Engineer: The target is ubiquitin-fold modifier-conjugating enzyme 1: MASNTEAGKETGEAGSEAGKTTSTGTGGFDENTKKTVQKIPLLKTRAGPRDGEKWNERLKEEYQALIQYVKINKENDNDWFRIKSNKTGTRWEGKCWYYHENLKYEFDLCFDMPVTYPATAPEIRIPELDGKTVKMYHGGKICLTVHFNPLWSKNVPRFGVAHALALGLGPWLAAEVPDLVSRGVVVAT

The starting design is a 65-residue minibinder: NRRRTRRIIRSQARQLEDMIENLAYYIAQTDGDDAAEFEELLDRLIDRYDDLRDLLAEAEAEERQ

Computed backbone of the complex, before any changes:
Amino acid sequence: MASNTEAGKETGEAGSEAGKTTSTGTGGFDENTKKTVQKIPLLKTRAGPRDGEKWNERLKEEYQALIQYVKINKENDNDWFRIKSNKTGTRWEGKCWYYHENLKYEFDLCFDMPVTYPATAPEIRIPELDGKTVKMYHGGKICLTVHFNPLWSKNVPRFGVAHALALGLGPWLAAEVPDLVSRGVVVAT
Amino acid sequence: NRRRTRRIIRSQARQLEDMIENLAYYIAQTDGDDAAEFEELLDRLIDRYDDLRDLLAEAEAEERQ
Repeated sequence: MASNTEAGKETGEAGSEAGKTTSTGTGGFDENTKKTVQKIPLLKTRAGPRDGEKWNERLKEEYQALIQYVKINKENDNDWFRIKSNKTGTRWEGKCWYYHENLKYEFDLCFDMPVTYPATAPEIRIPELDGKTVKMYHGGKICLTVHFNPLWSKNVPRFGVAHALALGLGPWLAAEVPDLVSRGVVVAT
Repeated sequence: NRRRTRRIIRSQARQLEDMIENLAYYIAQTDGDDAAEFEELLDRLIDRYDDLRDLLAEAEAEERQ
């Protein structure tokens, strides 16, 4: 049996999440929305772009994980990115989306696979946001060093591009897009 | 239309809920000082989730009128 089911609950009081009337923090979440990152296949092959045939094995694992993550997201009505690599898997490009106040905000994203991948996490860029937030380094490189990079390092080689999206980029968008909108520096698509 | 708006708000709340749970699941694997930065991000996401739940409650109350 799933643990205690948390029905979507409405209290009208601030600070309550699906929870009891006296919740002082996060209440129970809907069990049906949990566990998506745990369903993303973990990767096995420790290989980077210069490792020849082992890199081809790694790339197959990367796309398998991404396909599953996209499938899970569509099933949960959360189709929020599209990504592809070049032929050699060394340049990745795509789009991502975030809804804020019922409007859709869409961004181009890209990264080059690090030479030391998978020991080094992908450094995702959103060039159109370069210079528009302090949570970003030069060239539009989103700042993940404090929350995601330690987690990545402890999970080498099991995390891949899908995990960088799910645990890095997604949370970054949720934290930053509302502020970008409130400052008037992005427009809805 | 109010039905589309409620669906979007509900979907966004579920997305944040999943994101929070994914991060929380992996925070247990993170030592000491690194965990504190994770928890700050979680607190921001929880605040946004609370805002969406409030909006959903308002939208559902308006529908009953």

How does it sit?

Analyst: All structures and binding outcomes here are computed, and none has been measured. The binder has two helices. On the first, Ile8 lies against target Tyr99, Met19 and Leu23 meet target Pro171, and Tyr26 nestles among target Val37, Leu151, Phe159 and Leu167. On the second, Phe38 meets target His147 and Leu151, while Leu45 covers target Ala174 and Ala175.

Engineer: What does Leu23Glu + Tyr49Ala do to the binder? The leucine rests on target Pro171, the tyrosine on target Phe29.

Analyst: Predicted affinity decreases sharply, and no reliable binding arrangement emerges. Burying a charge and removing an aromatic ring could each be costly, but their effects are not separated.

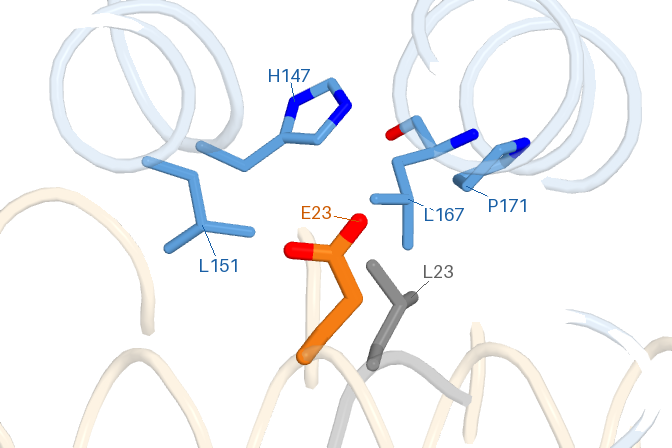
Leu23Glu near target Leu167 and Pro171, with the old side chain gray, the new one orange and target residues blue. Dashes in these pictures mark polar contacts in a single prediction; a bond that most other predictions lack is treated as absent in the text.

Engineer: And Leu45Met + Asp54Trp? Leu45 touches target Ala174 and Ala175, while Asp54 has no lasting target contact.

Analyst: This is expected to reduce affinity greatly. The binder's placement becomes uncertain, so contacts cannot explain the loss or assign it to either replacement.

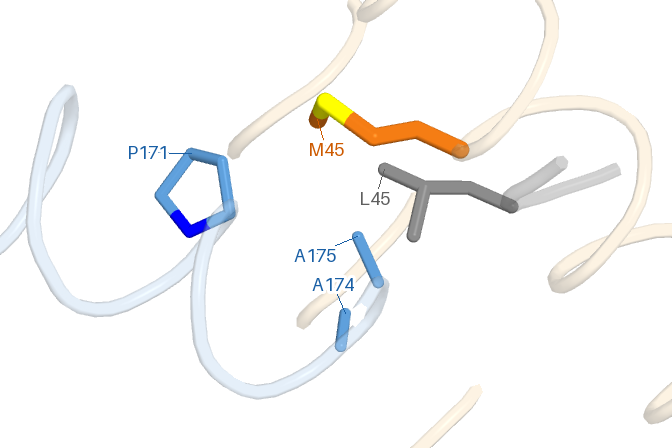
Leu45Met beside target Pro171, Ala174 and Ala175.

Engineer: What about Glu17Ile + Leu41Lys? Glu17 leans on target Phe29 and hydrogen-bonds to Thr33; Leu41 grazes target Pro171 and Ala175.

Analyst: Predicted affinity decreases steeply, with no dependable model of the complex. Lysine may be unwelcome beside those nonpolar residues, though isoleucine also gives up a hydrogen-bonding group.

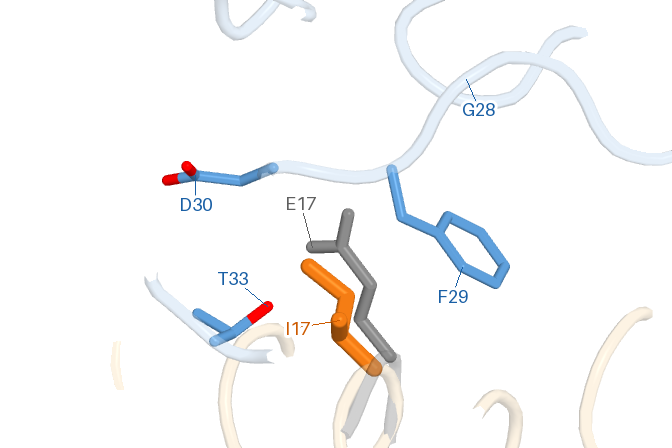
Glu17Ile near target Phe29 and Thr33, with the variant superimposed on the earlier pose.

Engineer: Suppose that lightly touching leucine changes alone, as Leu41Asp.

Analyst: That is enough for a large decrease in predicted affinity, again without a trustworthy placement. The site probably needs a nonpolar side chain, whether for the interface or for holding the binder's helices together.

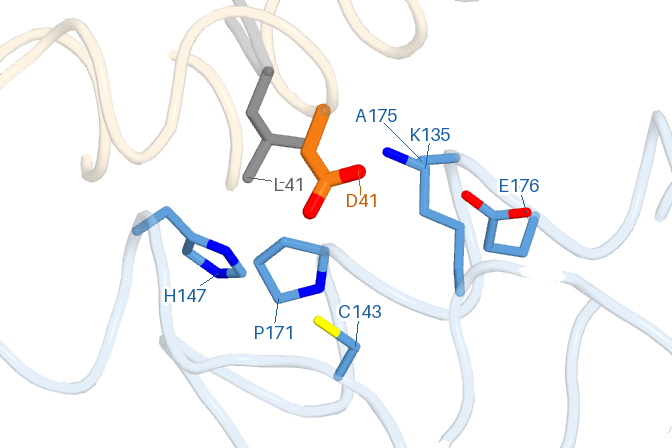
Leu41Asp superimposed on the earlier pose, near target His147, Pro171, Ala175 and Glu176.

Engineer: And Glu17Lys, replacing the glutamate beside target Phe29 and Thr33?

Analyst: Predicted affinity is about unchanged, so the starting sequence remains the working design. Lysine keeps the Phe29 contact but loses the hydrogen bond, and the binder shifts, gaining bonds to the target backbone elsewhere. The negative charge appears dispensable here.

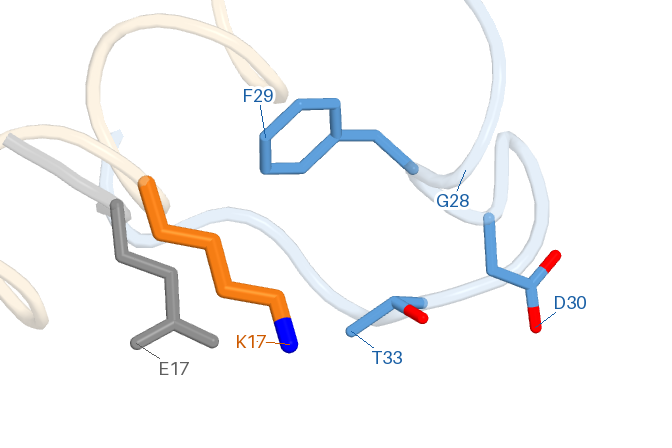
Glu17Lys beside target Phe29, Asp30 and Thr33.

Engineer: How does Gln12Asn + Met19Ile fare? Gln12 touches target Tyr99 and bonds to its backbone; Met19 covers target Gly170, Pro171 and Ala174.

Analyst: The pair is expected to enhance affinity, and this variant becomes the working design. Asn12 still touches Tyr99, without the bond, and Ile19 covers the same patch. The binder shifts, bringing Ile8 against target Leu103 and Ser11 against target Tyr99. Isoleucine, less flexible than methionine, may suit this patch of small residues, but neither replacement is tested alone.

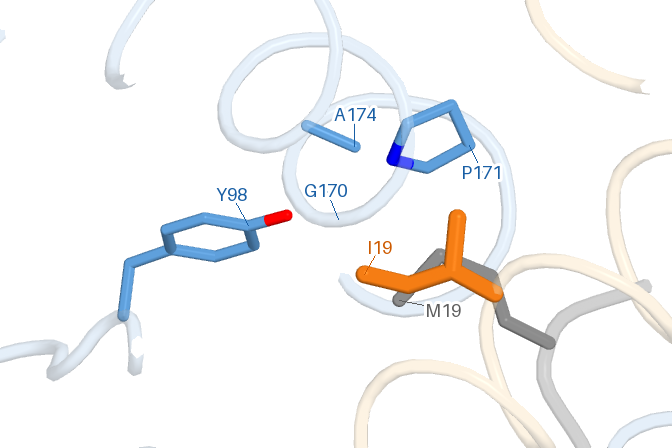
Met19Ile against target Gly170, Pro171 and Ala174.

Engineer: From there, what of Asp34Leu + Leu45Ile? Asp34 now has no regular target partner, and Leu45 rests on target Ala174.

Analyst: Predicted affinity increases, and both replacements are carried forward. Ile45 reaches target Pro171 as well as Ala174, while Leu34 makes no consistent contact. As the binder resettles, Leu16 meets target Tyr98 and Asp18 pairs with target Lys39. Fuller coverage of the nonpolar patch may help, as may leucine's greater tendency than aspartate to form a helix.

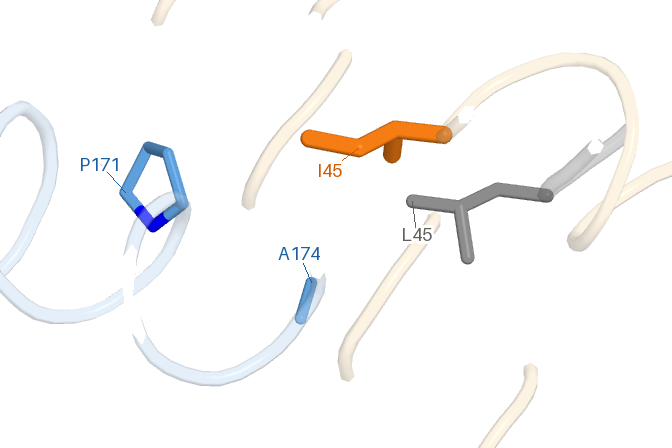
Leu45Ile beside target Pro171 and Ala174.

Engineer: Consider Ile8Glu + Arg44Leu. Ile8 sits against target Tyr99, Asn102 and Leu103, and Arg44 only brushes target Ala175.

Analyst: Predicted affinity decreases greatly. Glu8 keeps Tyr99 and Asn102 but loses Leu103, and Leu44 finds no stable partner. Putting a charge against a partly hydrophobic surface is a plausible cause, although losing the arginine may also matter.

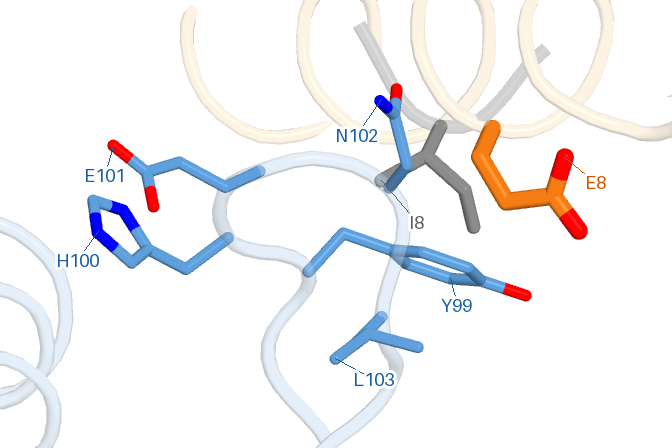
Ile8Glu near target Tyr99, Asn102 and Leu103.

Engineer: What happens with Asp31Glu, in the binder's loop? The aspartate's backbone hydrogen-bonds to target Lys154.

Analyst: Predicted affinity holds about level, and the working design keeps Asp31. Glutamate makes the same bond, presumably because a backbone interaction depends little on side-chain length.

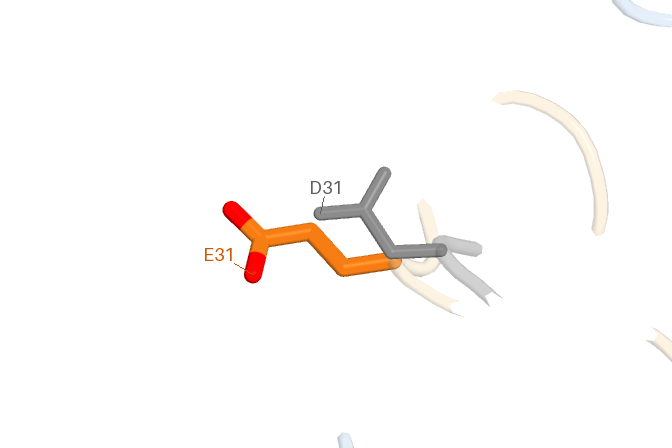
Asp31Glu, with no target residue near enough to be drawn.

Engineer: And Leu23Ile + Asp31Lys? Leu23 contacts target Leu167 and Pro171, and Asp31 has that bond to target Lys154.

Analyst: This variant is expected to reduce affinity substantially. Ile23 retains only Pro171, Lys31 hardly reaches Lys154, and the binder moves, losing the bond from Tyr26 to target His163. Branching nearer the backbone may shorten position 23's reach, and the two lysines may repel.

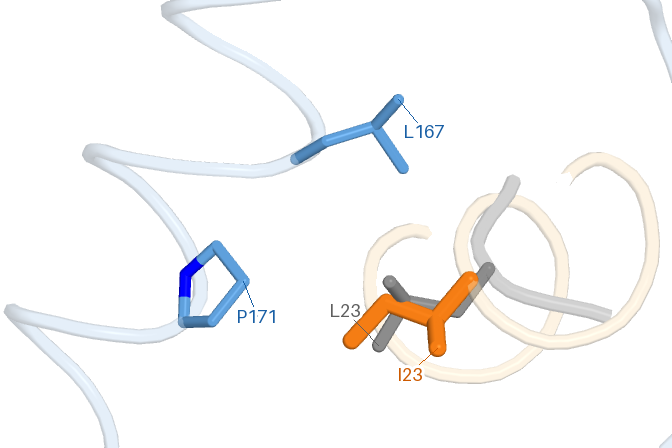
Leu23Ile near target Leu167 and Pro171, with the old binder superimposed on the new pose.

Engineer: What about Arg14Met + Glu21Asp? Arg14 forms a salt bridge with target Asp77, and Glu21 with target Lys39.

Analyst: A large decrease in predicted affinity follows. In the shifted complex, Met14 touches target Asn76, while Asp21 meets target Asn32 and bonds to Thr36. Both salt bridges vanish, which likely contributes: methionine is uncharged, and aspartate may be too short.

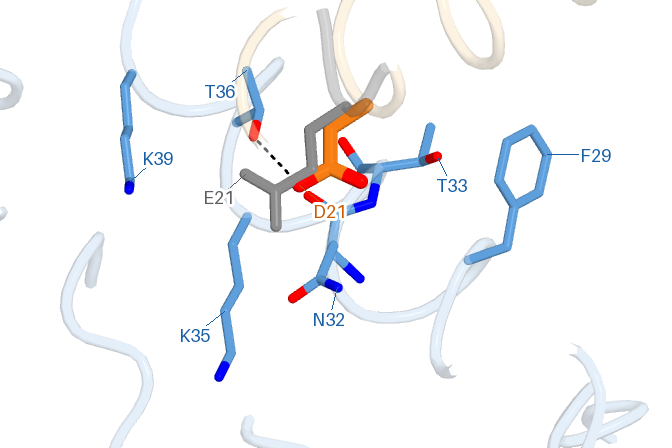
Glu21Asp near target Asn32, Thr36 and Lys39.

Engineer: Take Gly32Trp + Arg48Leu. Gly32 skims target Lys154, and Arg48 bonds to the backbone of target Ala174.

Analyst: Predicted affinity decreases sharply, and the binder cannot be placed reliably. Leucine's side chain cannot make arginine's hydrogen bond, and tryptophan might strain the loop, but either explanation is tentative.

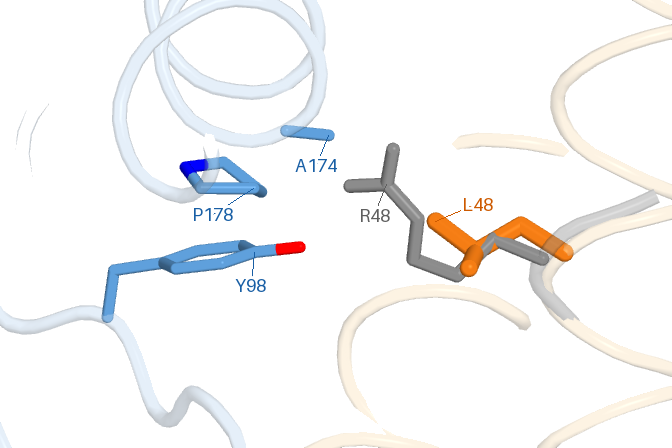
Arg48Leu overlaid on the earlier pose, near target Tyr98, Ala174 and Pro178.

Engineer: How about Asp18Tyr + Gly32Phe? Asp18 pairs with target Lys39 and bonds to Tyr69, while Gly32 lies just within reach of target Lys154.

Analyst: Little change in affinity is expected, and neither is kept. The binder shifts, with Tyr18 against target Thr33, Val37, Asn76 and Asn78, and Phe32 against target Pro150 and Leu151. The new packing may merely offset lost polar interactions. Bulk at position 32 appears tolerable, at least in this pairing.

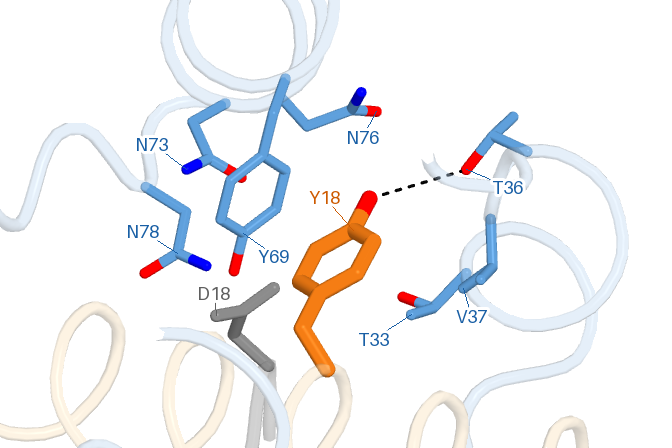
Asp18Tyr among target Thr33, Val37, Asn76 and Asn78.

Engineer: And Asp18Glu + Leu41His? Asp18 has those same partners, and Leu41 now lies against target His147 and Ala175.

Analyst: Together they are expected to reduce affinity greatly. Glu18 bonds to target Tyr69 and Asn78, but both it and binder Glu21 lack the salt bridge to target Lys39. His41 keeps only Ala175. This fits the earlier losses with polar residues at position 41, though Glu18 may share the blame.

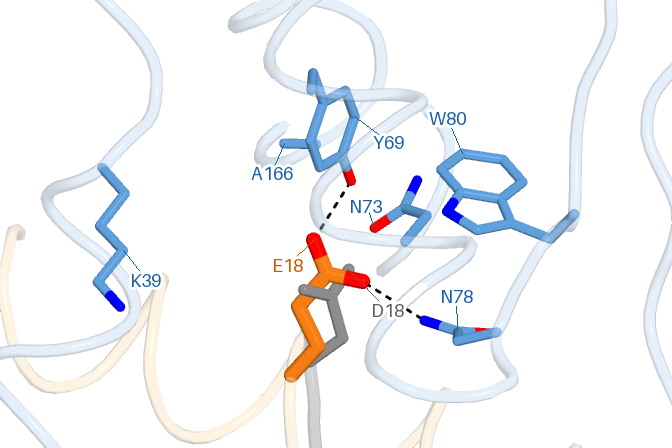
Asp18Glu near target Lys39, Tyr69 and Asn78.

Engineer: What does Phe38Met do? The ring currently rests on target His147.

Analyst: Predicted affinity increases, and Met38 joins the working design. It touches both His147 and Leu151 on the target, perhaps because a flexible chain fits where a rigid ring cannot. The binder also shifts, adding bonds from Asn12 and Arg14 to the target backbone while losing Asp18's salt bridge, so the benefit may not be purely local.

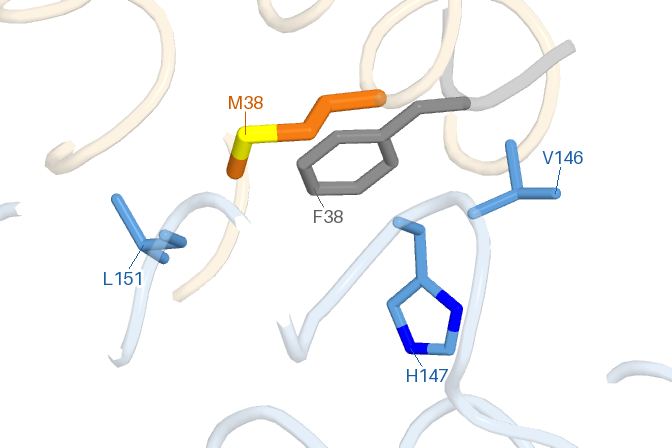
Phe38Met beside target Val146, His147 and Leu151.

Engineer: Which design comes out best overall?

Analyst: The one carrying Gln12Asn + Met19Ile + Asp34Leu + Phe38Met + Leu45Ile: NRRRTRRIIRSNARQLEDIIENLAYYIAQTDGDLAAEMEELLDRIIDRYDDLRDLLAEAEAEERQ

Its complex is confidently modelled, and its predicted affinity is far above the starting design's.

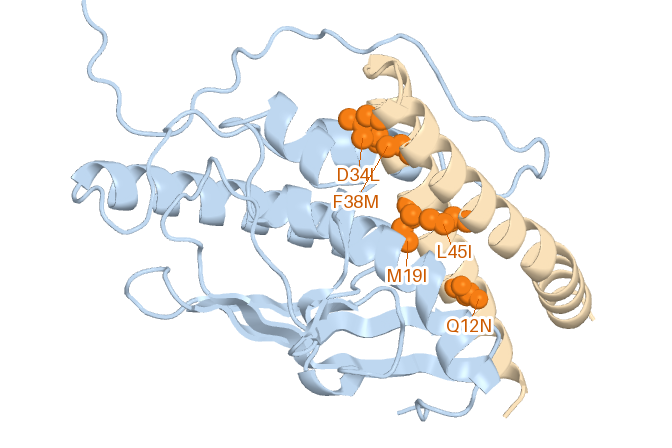
The whole final complex, with the target pale blue, the binder pale orange and side chains that differ from the start as orange spheres.

Engineer: So what does this target want from a binder?

Analyst: The predictions favor a closely fitted hydrophobic face. Binder Ile19, Leu23 and Ile45 surround target Pro171; binder Leu34, Met38 and Leu41 gather at target His147; binder Tyr26 spans target Val37 to Leu167; and binder Ile8 covers target Tyr99 and Leu103. Of the retained replacements, only Met38 has its benefit isolated.

Around that face, they favor polar binder residues: Asn12 bonding to the target backbone, Arg14 pairing with target Asp77, and Arg44 and Arg48 with target Glu176 and Asp179. Binder position 17 tolerates lysine, and 31 glutamate.

They argue most clearly against charged or polar side chains at binder position 41, even where its contact looks slight. On the evidence of paired replacements only, they also discourage charges at 8 and 23, isoleucine at 23, and trading those arginines for nonpolar residues.